A glutamate projects from a helix of the target, a nucleoside 2-deoxyribosyltransferase from Candidatus Marinimicrobia, flanked by a leucine and an isoleucine. A 68-residue minibinder is modelled against this helix and the nearby strand and loops. All structures and outcomes here are computed predictions about the interface, not measurements.

Target sequence: MTAYLSGAMEYSPDQGRGWRQEVSLLLKERLGHEVFNPNEEINQILSDEEELHFREWKENDEEKFKTIMNRIIDRDLRHLTEKSDYVICKWDEYAVKGGGTHGEITVAYYHKIPVFLLSEMPRNRISSWILGCSENIFFDVESLLLELEIRYKK

Starting binder: NRFETAQEQYVREVKESGDFTSPEDRETLQRILGALLREIAQQGANTARSTVQAAADAIEILEKMARQ

Predicted structure:
């Protein structure tokens, strides 16, 4: 089983690294599941120069910026749709601001890939679209892992 | 129920089986109850009705298991 870890990167203070590292370890140790973390392996699709500068190009070189973003989006969505069995999506104030997480959840839903929300926000503060695309919602890591154990370990 | 979690489904299936003798079920239900109670405490009025019902059912089953 392979999990896709979706959540805010651009607007998040640590680019969403902390929760992805914690969840990755627990999925591997408790379930033996593989994990795709979009934070990792970015240097396989971007040069050091591209990685360092592409956000500046958002302001001053739209063609370069779009070329780089298309490459990232294509990698992420290809892995999501072709290699992932389920999605874990961290839902927090940073995910609300970013468009990428919304897009990934919607694509997962359309491809019938279950999305499990790990939310810092109460249910009534999450949009109807996101809840509708998602299989279930959880509010702590242990509750989420228990769900996955029951669902996938059998 | 297509909208219930696997945790909630587990509780419902044990209840429907009528078999309260499994040590594995007891352990799993204790973990499920802990998770459901944490959600209820955190979400309050925002908690889904199915979550509250599953917690009540898990408590009832665990009480029956404890009576031997």
């Amino acid at each position: 089983m392979t999990a896709y870890l979706s959540g805010a990167m651009e607007y998040s203070p640590d680019q969403g690294r902390g929760w992805r590292q914690e969840v990755s370890l627990l999925l591997k140790e408790r379930l033996g599941h593989e994990v795709f973390n979009p934070n990792e392996e970015i240097n396989q699709i971007l040069s050091d120069e591209e990685e360092l500068h592409f956000r500046e190009w958002k302001e001053n070189d739209e063609e370069k910026f779009k070329t780089i973003m298309n490459r990232i989006i294509d990698r992420d969505l290809r892995h999501l749709t072709e290699k992932s069995d389920y999605v874990i999506c961290k839902w927090d104030e940073y995910a609300v601001k970013g468009g990428g997480t919304h897009g990934e959840i919607t694509v997962a839903y359309y491809h019938k890939i279950p999305v499990f929300l790990l939310s810092e926000m109460p249910r009534n503060r999450i949009s109807s679209w996101i809840l509708g695309c998602s299989e279930n919602i959880f509010f702590d890591v242990e509750s989420l892992l228990l769900e996955l154990e029951i669902r996938y370990k059998k | 129920n297509r909208f219930e979690t696997a945790q909630e489904q587990y509780v419902r299936e044990v209840k429907e089986s009528g078999d309260f003798t499994s040590p594995e079920d007891r352990e799993t239900l204790q973990r499920i109850l802990g998770a459901l109670l944490r959600e209820i405490a955190q979400q309050g009025a925002n908690t889904a009705r199915s979550t509250v019902q599953a917690a009540a059912d898990a408590i009832e089953i665990l009480e029956k298991m404890a009576r031997q």

Each design is compared with the parent sequence, the best so far. Replacements are always in the binder, and target residues are marked as such.

The first design combines Gln7Met and Arg67Gln. Gln7, in helix 1, hydrogen-bonds to target Ser143 and Glu147 and lies against target Leu146 and Ile150; Arg67 has no lasting contact. If these replacements are introduced, binding is predicted to weaken sharply. No reliable bound arrangement emerges. Methionine's inability to match glutamine's hydrogen bonds is a plausible cause.

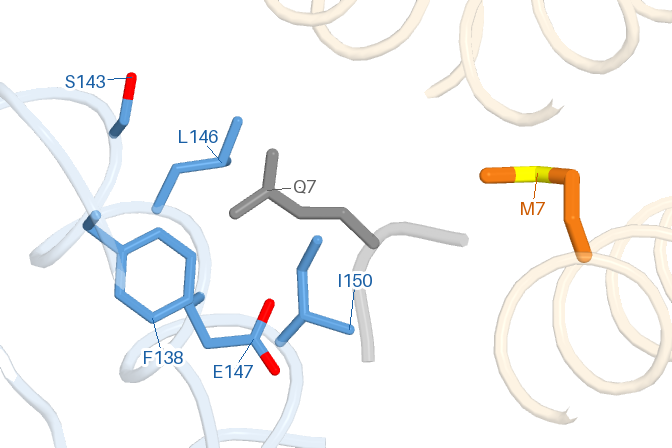
Gln7Met overlaid on the parent's pose near target Ser143 and Glu147, with the old side chain gray, the new one orange and target residues blue. Each close-up shows one of several predicted models, with close polar atoms joined by dashes; only those that persist from model to model count as bonds in the text.

Ala35Ser and Gln42Thr alter helix 2, where Ala35 rests against target Ser143 and Gln42 against target Phe139. In terms of predicted binding, the pair is an improvement and becomes the parent sequence. Ser35 adds a hydrogen bond to target Ser143, while Thr42 has no steady partner. The small hydroxyl probably helps, though it is not tested alone.

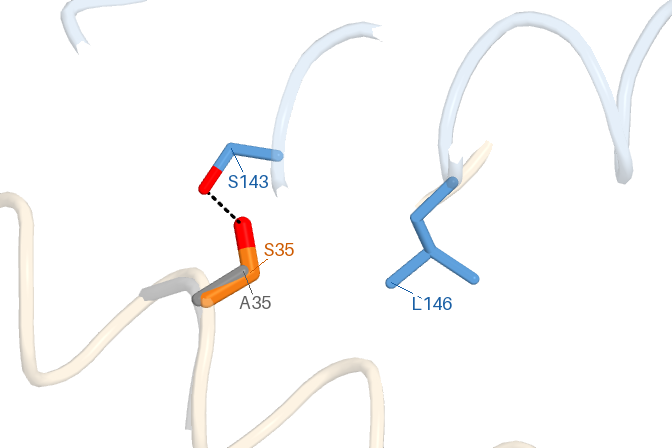
Ala35Ser beside target Ser143 and Leu146.

Glu4Tyr changes a loop residue that grazes target Asn136, and Ser35Arg changes the partner of target Ser143. With both, the binder is expected to bind far less avidly. Tyr4 stays peripheral. Arg35 lacks the serine's hydrogen bond and forms a salt bridge with target Glu142, which binder Arg31 loses. The two arginines may compete for that carboxylate.

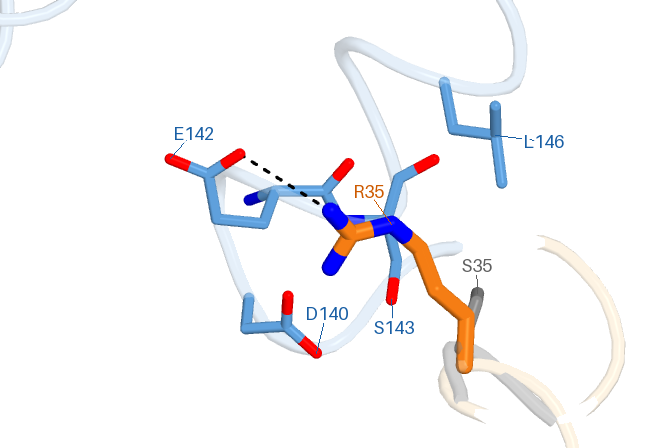
Ser35Arg among target Asp140, Glu142, Ser143 and Leu146.

Next come Glu24His, away from the interface, and Gln43Val, where helix 2 meets target Pro122 and Phe139. Engineered into the parent sequence, they loosen predicted binding. His24 finds no partner, and Val43 reaches only target Phe139, probably being too short to span the site. Binder Arg2 also comes near the like charge of target Arg123.

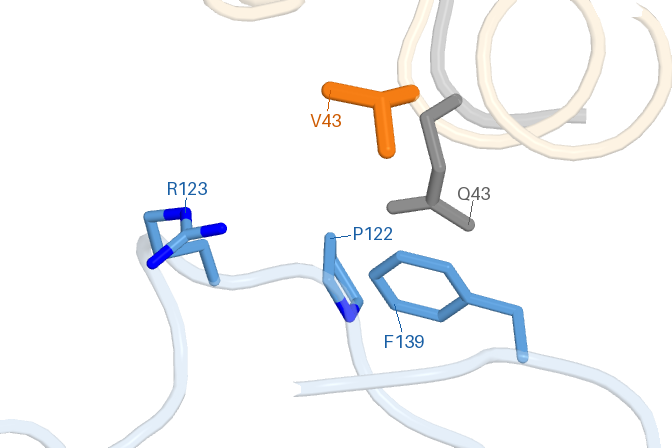
Gln43Val with target Pro122, Arg123 and Phe139.

Arg2Lys, Glu4Asp and Asn46Asp all fall in loops. Arg2 and Glu4 brush target Glu135 and Asn136, respectively, and Asn46 hydrogen-bonds to and nestles against target Asn124. This design is expected to bind about as tightly as the parent sequence, which stays. Lys2 loses contact and Asp4 remains marginal. Asp46, shaped like asparagine, keeps the hydrogen bond, which may explain the tolerance.

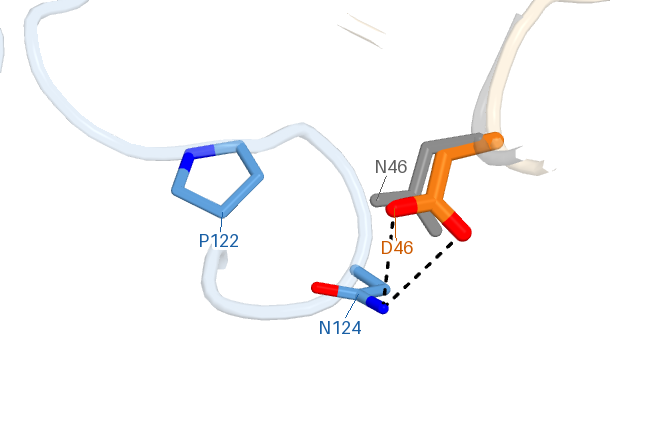
Asn46Asp near target Pro122 and Asn124.

Thr5Ala, Ala6Ser and Asn46Tyr follow. Thr5 lies on target Asn136 and Phe138; Ala6 meets target Ile150 and Arg151, its backbone bonded to target Glu147; Asn46 pairs with target Asn124. The model says this set weakens the interface. Ser6 adds a hydrogen bond to target Glu147, but Ala5 loses its packing and Tyr46 its hydrogen bond. Those losses seem to outweigh the gain.

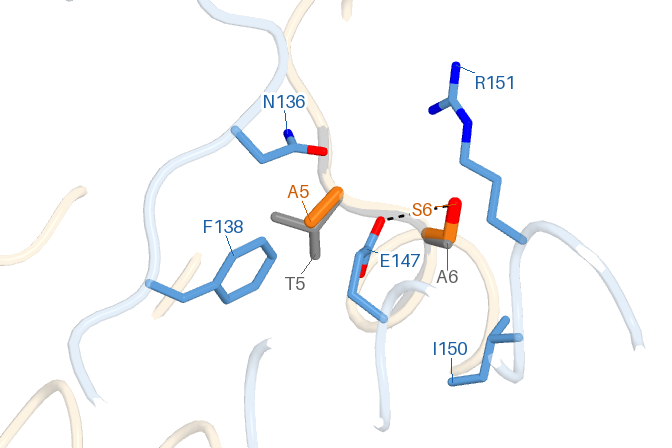
Ala6Ser and Thr5Ala with target Asn136, Phe138, Glu147, Ile150 and Arg151.

Another design joins Thr5His, Ser35Gln and Arg38Asn. Thr5 covers target Asn136 and Phe138, Ser35 and Arg38 hydrogen-bond to target Ser143, and Arg38 forms a salt bridge with target Asp140. If all three are introduced, predicted binding falls steeply. The model cannot place the binder with confidence. Asparagine lacks arginine's charge and reach, but any of the replacements could be responsible.

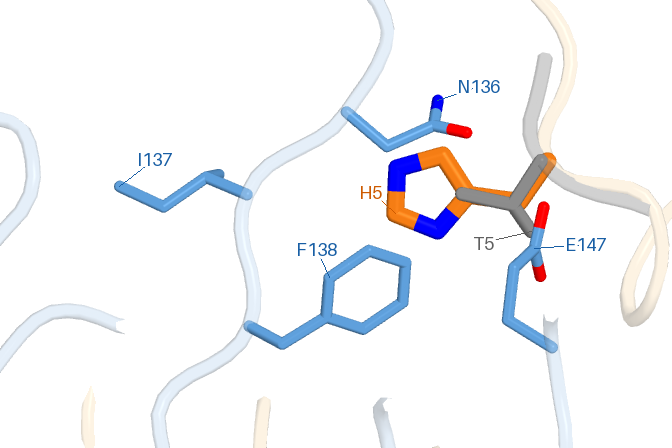
Thr5His near target Asn136, Phe138 and Glu147.

Phe3Trp, Ala48Leu and Gln53Glu act at the margins: Phe3 skims target Asn136, and the other two have no steady contact. For predicted binding, this is a step forward, and all three enter the parent sequence. Trp3 also brushes target Leu131, Leu48 settles against target Arg123, and Glu53 stays unengaged. The larger nonpolar side chains plausibly bury extra surface.

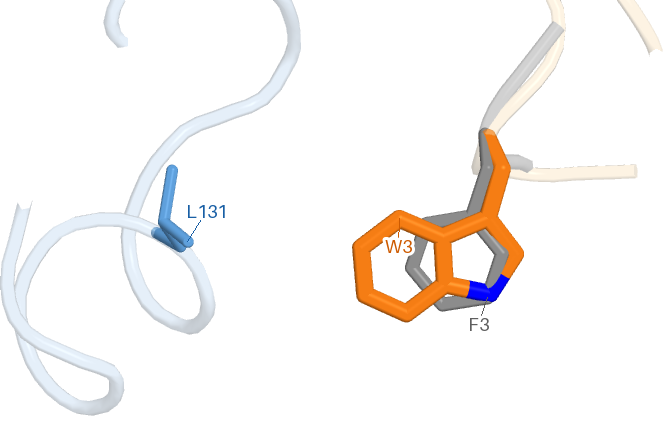
Phe3Trp beside target Leu131.

Gln7His is paired with Arg31Gln. Gln7 hydrogen-bonds to target Ser143 and Glu147. Arg31, in helix 2, lies over target Leu146 and forms salt bridges with target Glu142 and Glu149, despite nearby target Arg30. With these replacements, the modelled binder holds the target far less avidly. His7 loses the side-chain hydrogen bonds and contact with target Ile150, and neutral Gln31 keeps only target Leu146. Both polar losses probably matter.

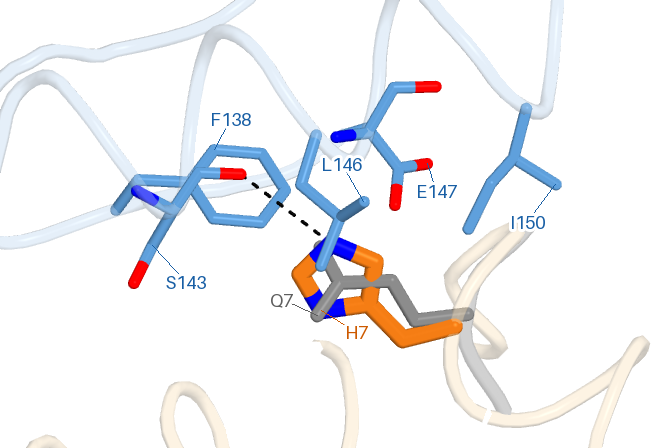
Gln7His with target Ser143, Leu146, Glu147 and Ile150.

Arg2Lys returns with Glu4Lys and Asn46Gln, changing the light contacts with target Glu135 and Asn136 and the partner of target Asn124. Built into the parent sequence, they are predicted to loosen binding. The lysines remain peripheral, and Thr5 gains contact with target Glu147. Gln46 touches target Asn124 without hydrogen-bonding, which may contribute to the decline.

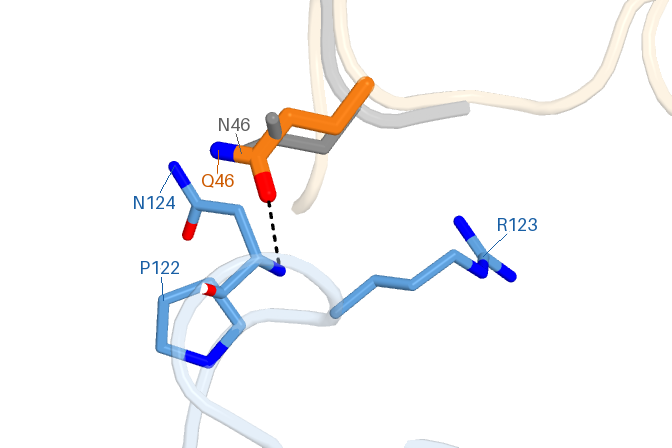
Asn46Gln near target Pro122, Arg123 and Asn124.

Val11Ile, Gln43Ser and Asn46Lys come together. Val11 has no steady contact; Gln43 spans target Pro122 and Phe139 and bonds to the backbone of target Arg123; Asn46 engages target Asn124. This design is predicted to bind much less tightly than the parent sequence. Ser43 only grazes target Phe139, and Ile11 and Lys46 have no partner. Binder Tyr10 and Thr42 gain packing, apparently too little to offset releasing the target loop.

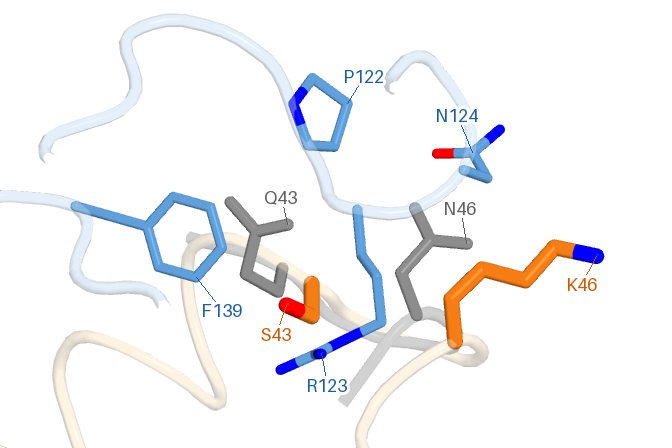
Gln43Ser and Asn46Lys with target Pro122, Arg123, Asn124 and Phe139.

Gln7Met and Arg31Phe put hydrophobic side chains where glutamine bonds to target Ser143 and Glu147 and arginine to target Glu142 and Glu149. The model says they greatly weaken the interface. Met7 keeps its packing and adds target Phe138, and Phe31 still meets target Leu146, but their side-chain hydrogen bonds and salt bridges are gone. Nonpolar contact seems a poor substitute here.

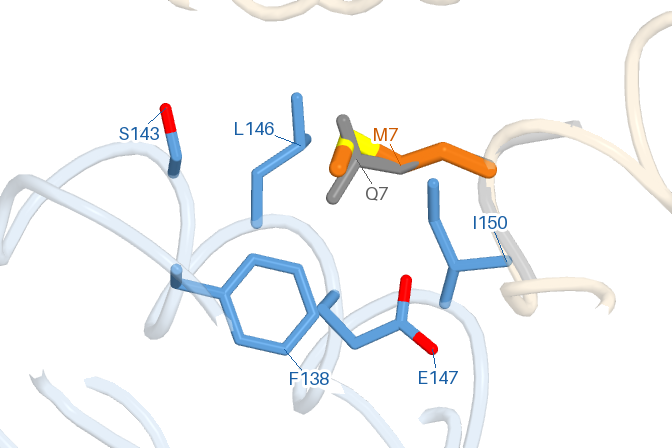
Gln7Met among target Phe138, Ser143, Leu146, Glu147 and Ile150.

Thr28Ile changes a helix 2 residue that skims target Ile150, while Leu37Gln and Arg67Ala change residues without steady contacts. If these are introduced, binding is predicted to improve, and the design becomes the parent sequence. Ile28 still touches only lightly, and the other two stay clear. Binder Ile32 now reaches target Leu146, but the contacts do not clearly explain the gain.

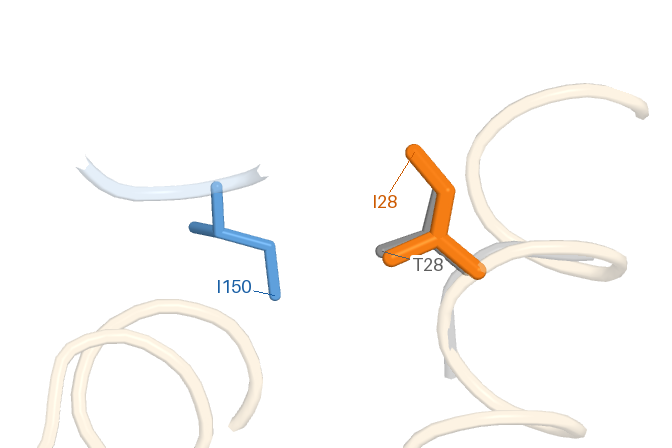
Thr28Ile beside target Ile150.

Ser35Asp, Glu39Gln and Asn46Gln replace the partners of target Ser143, Phe139 and Asn124, respectively. In terms of computed binding, this is a large step backward. Gln46 bonds to target Asn124 and the loop backbone, but Gln39 slips off target Phe139 and Arg31 loses target Glu142. Asp35 keeps its hydrogen bond yet sits near target Asp140, so repulsion is a likely contributor.

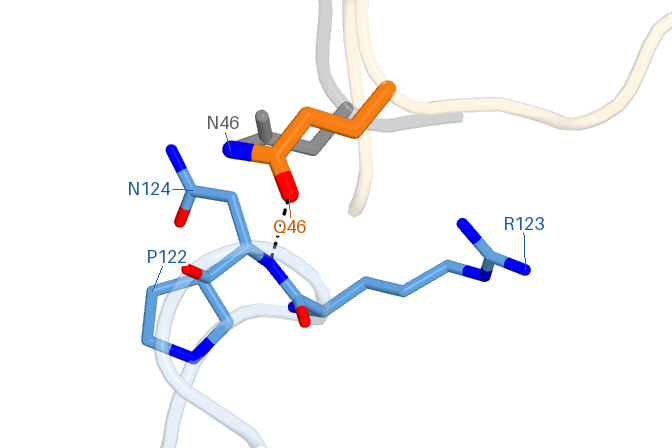
Asn46Gln with target Pro122, Arg123 and Asn124.

Ala6Tyr, Arg31Lys and Gln43Leu span the site. Ala6 meets target Glu147, Ile150 and Arg151; Arg31 bridges target Glu142 and Glu149; Gln43 bonds to target Arg123. With this trio, the binder is expected to bind much less avidly. Tyr6 retains alanine's contacts, and Trp3 presses closer to target Leu131. However, Lys31 forms no salt bridge, Leu43 loses the hydrogen bond, and Asn46 leaves target Asn124. Charge alone seems insufficient at position 31.

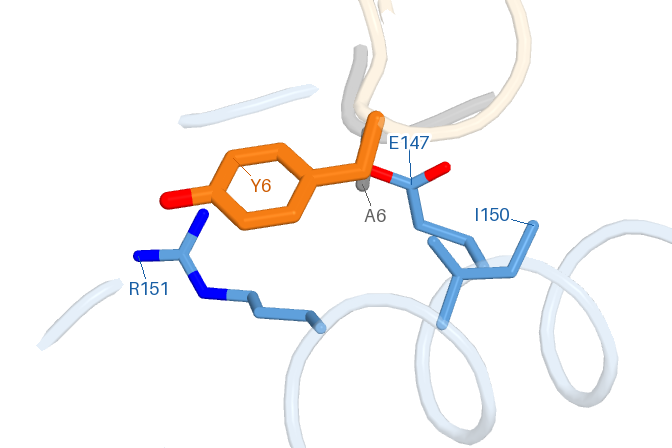
Ala6Tyr against target Glu147, Ile150 and Arg151.

Glu4Tyr, Ala6Gly and Gln7Met cluster near the start of helix 1. Glu4 grazes target Asn136, Ala6 rests on target Ile150 and Arg151, and Gln7 bonds to target Ser143 and Glu147. Placed in the parent sequence, they loosen modelled binding. Tyr4 stays marginal, and the backbone bonds to target Glu147 survive. Gly6 loses its packing, Met7 lacks glutamine's side-chain bonds, and Ile32 leaves target Leu146, all plausible costs.

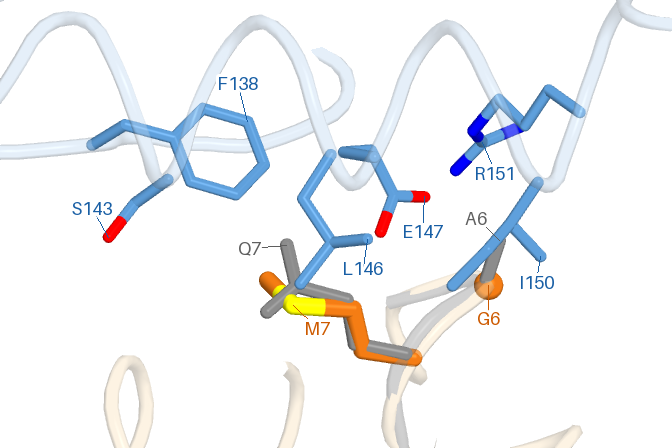
Gln7Met and Ala6Gly with target Ser143, Leu146, Glu147, Ile150 and Arg151.

The best design carries Phe3Trp, Thr28Ile, Ala35Ser, Leu37Gln, Gln42Thr, Ala48Leu, Gln53Glu and Arg67Ala. Its interface is confidently modelled, and it is predicted to bind far better than the start.

Final binder: NRWETAQEQYVREVKESGDFTSPEDREILQRILGSLQREIATQGANTLRSTVEAAADAIEILEKMAAQ

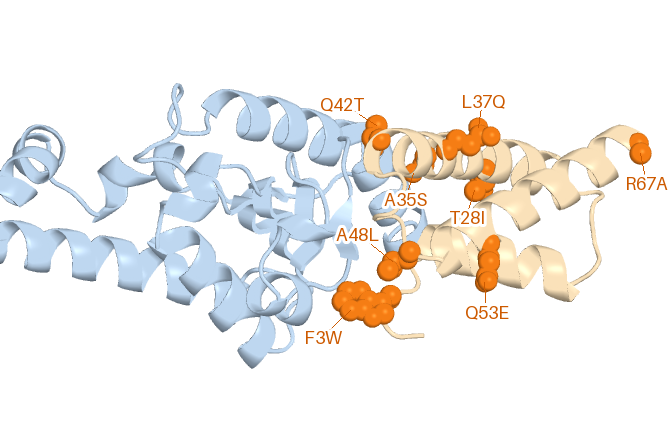
The final complex, with the target pale blue, the binder pale orange and side chains that differ from the start as orange spheres.

Since replacements came in groups, each position's role is inferred. The predictions favor capping the start of helix 1 with target Glu147, using glutamine at binder position 7 for both hydrogen bonds and packing, beside Thr5 and Ala6. Along helix 2, they favor Arg31 and Arg38 for the target's acidic residues, hydrophobic Ile32 for target Leu146 and Ile150, a small neutral hydroxyl at 35 for target Ser143, and Glu39 against target Phe139. The target loop from Pro122 to Asn124 appears to suit a long amide at 43, asparagine or aspartate at 46, and leucine at 48. The predictions argue against bulk or charge at 35, shortening 43, and trading the polar bonds of positions 7 and 31 for nonpolar contact.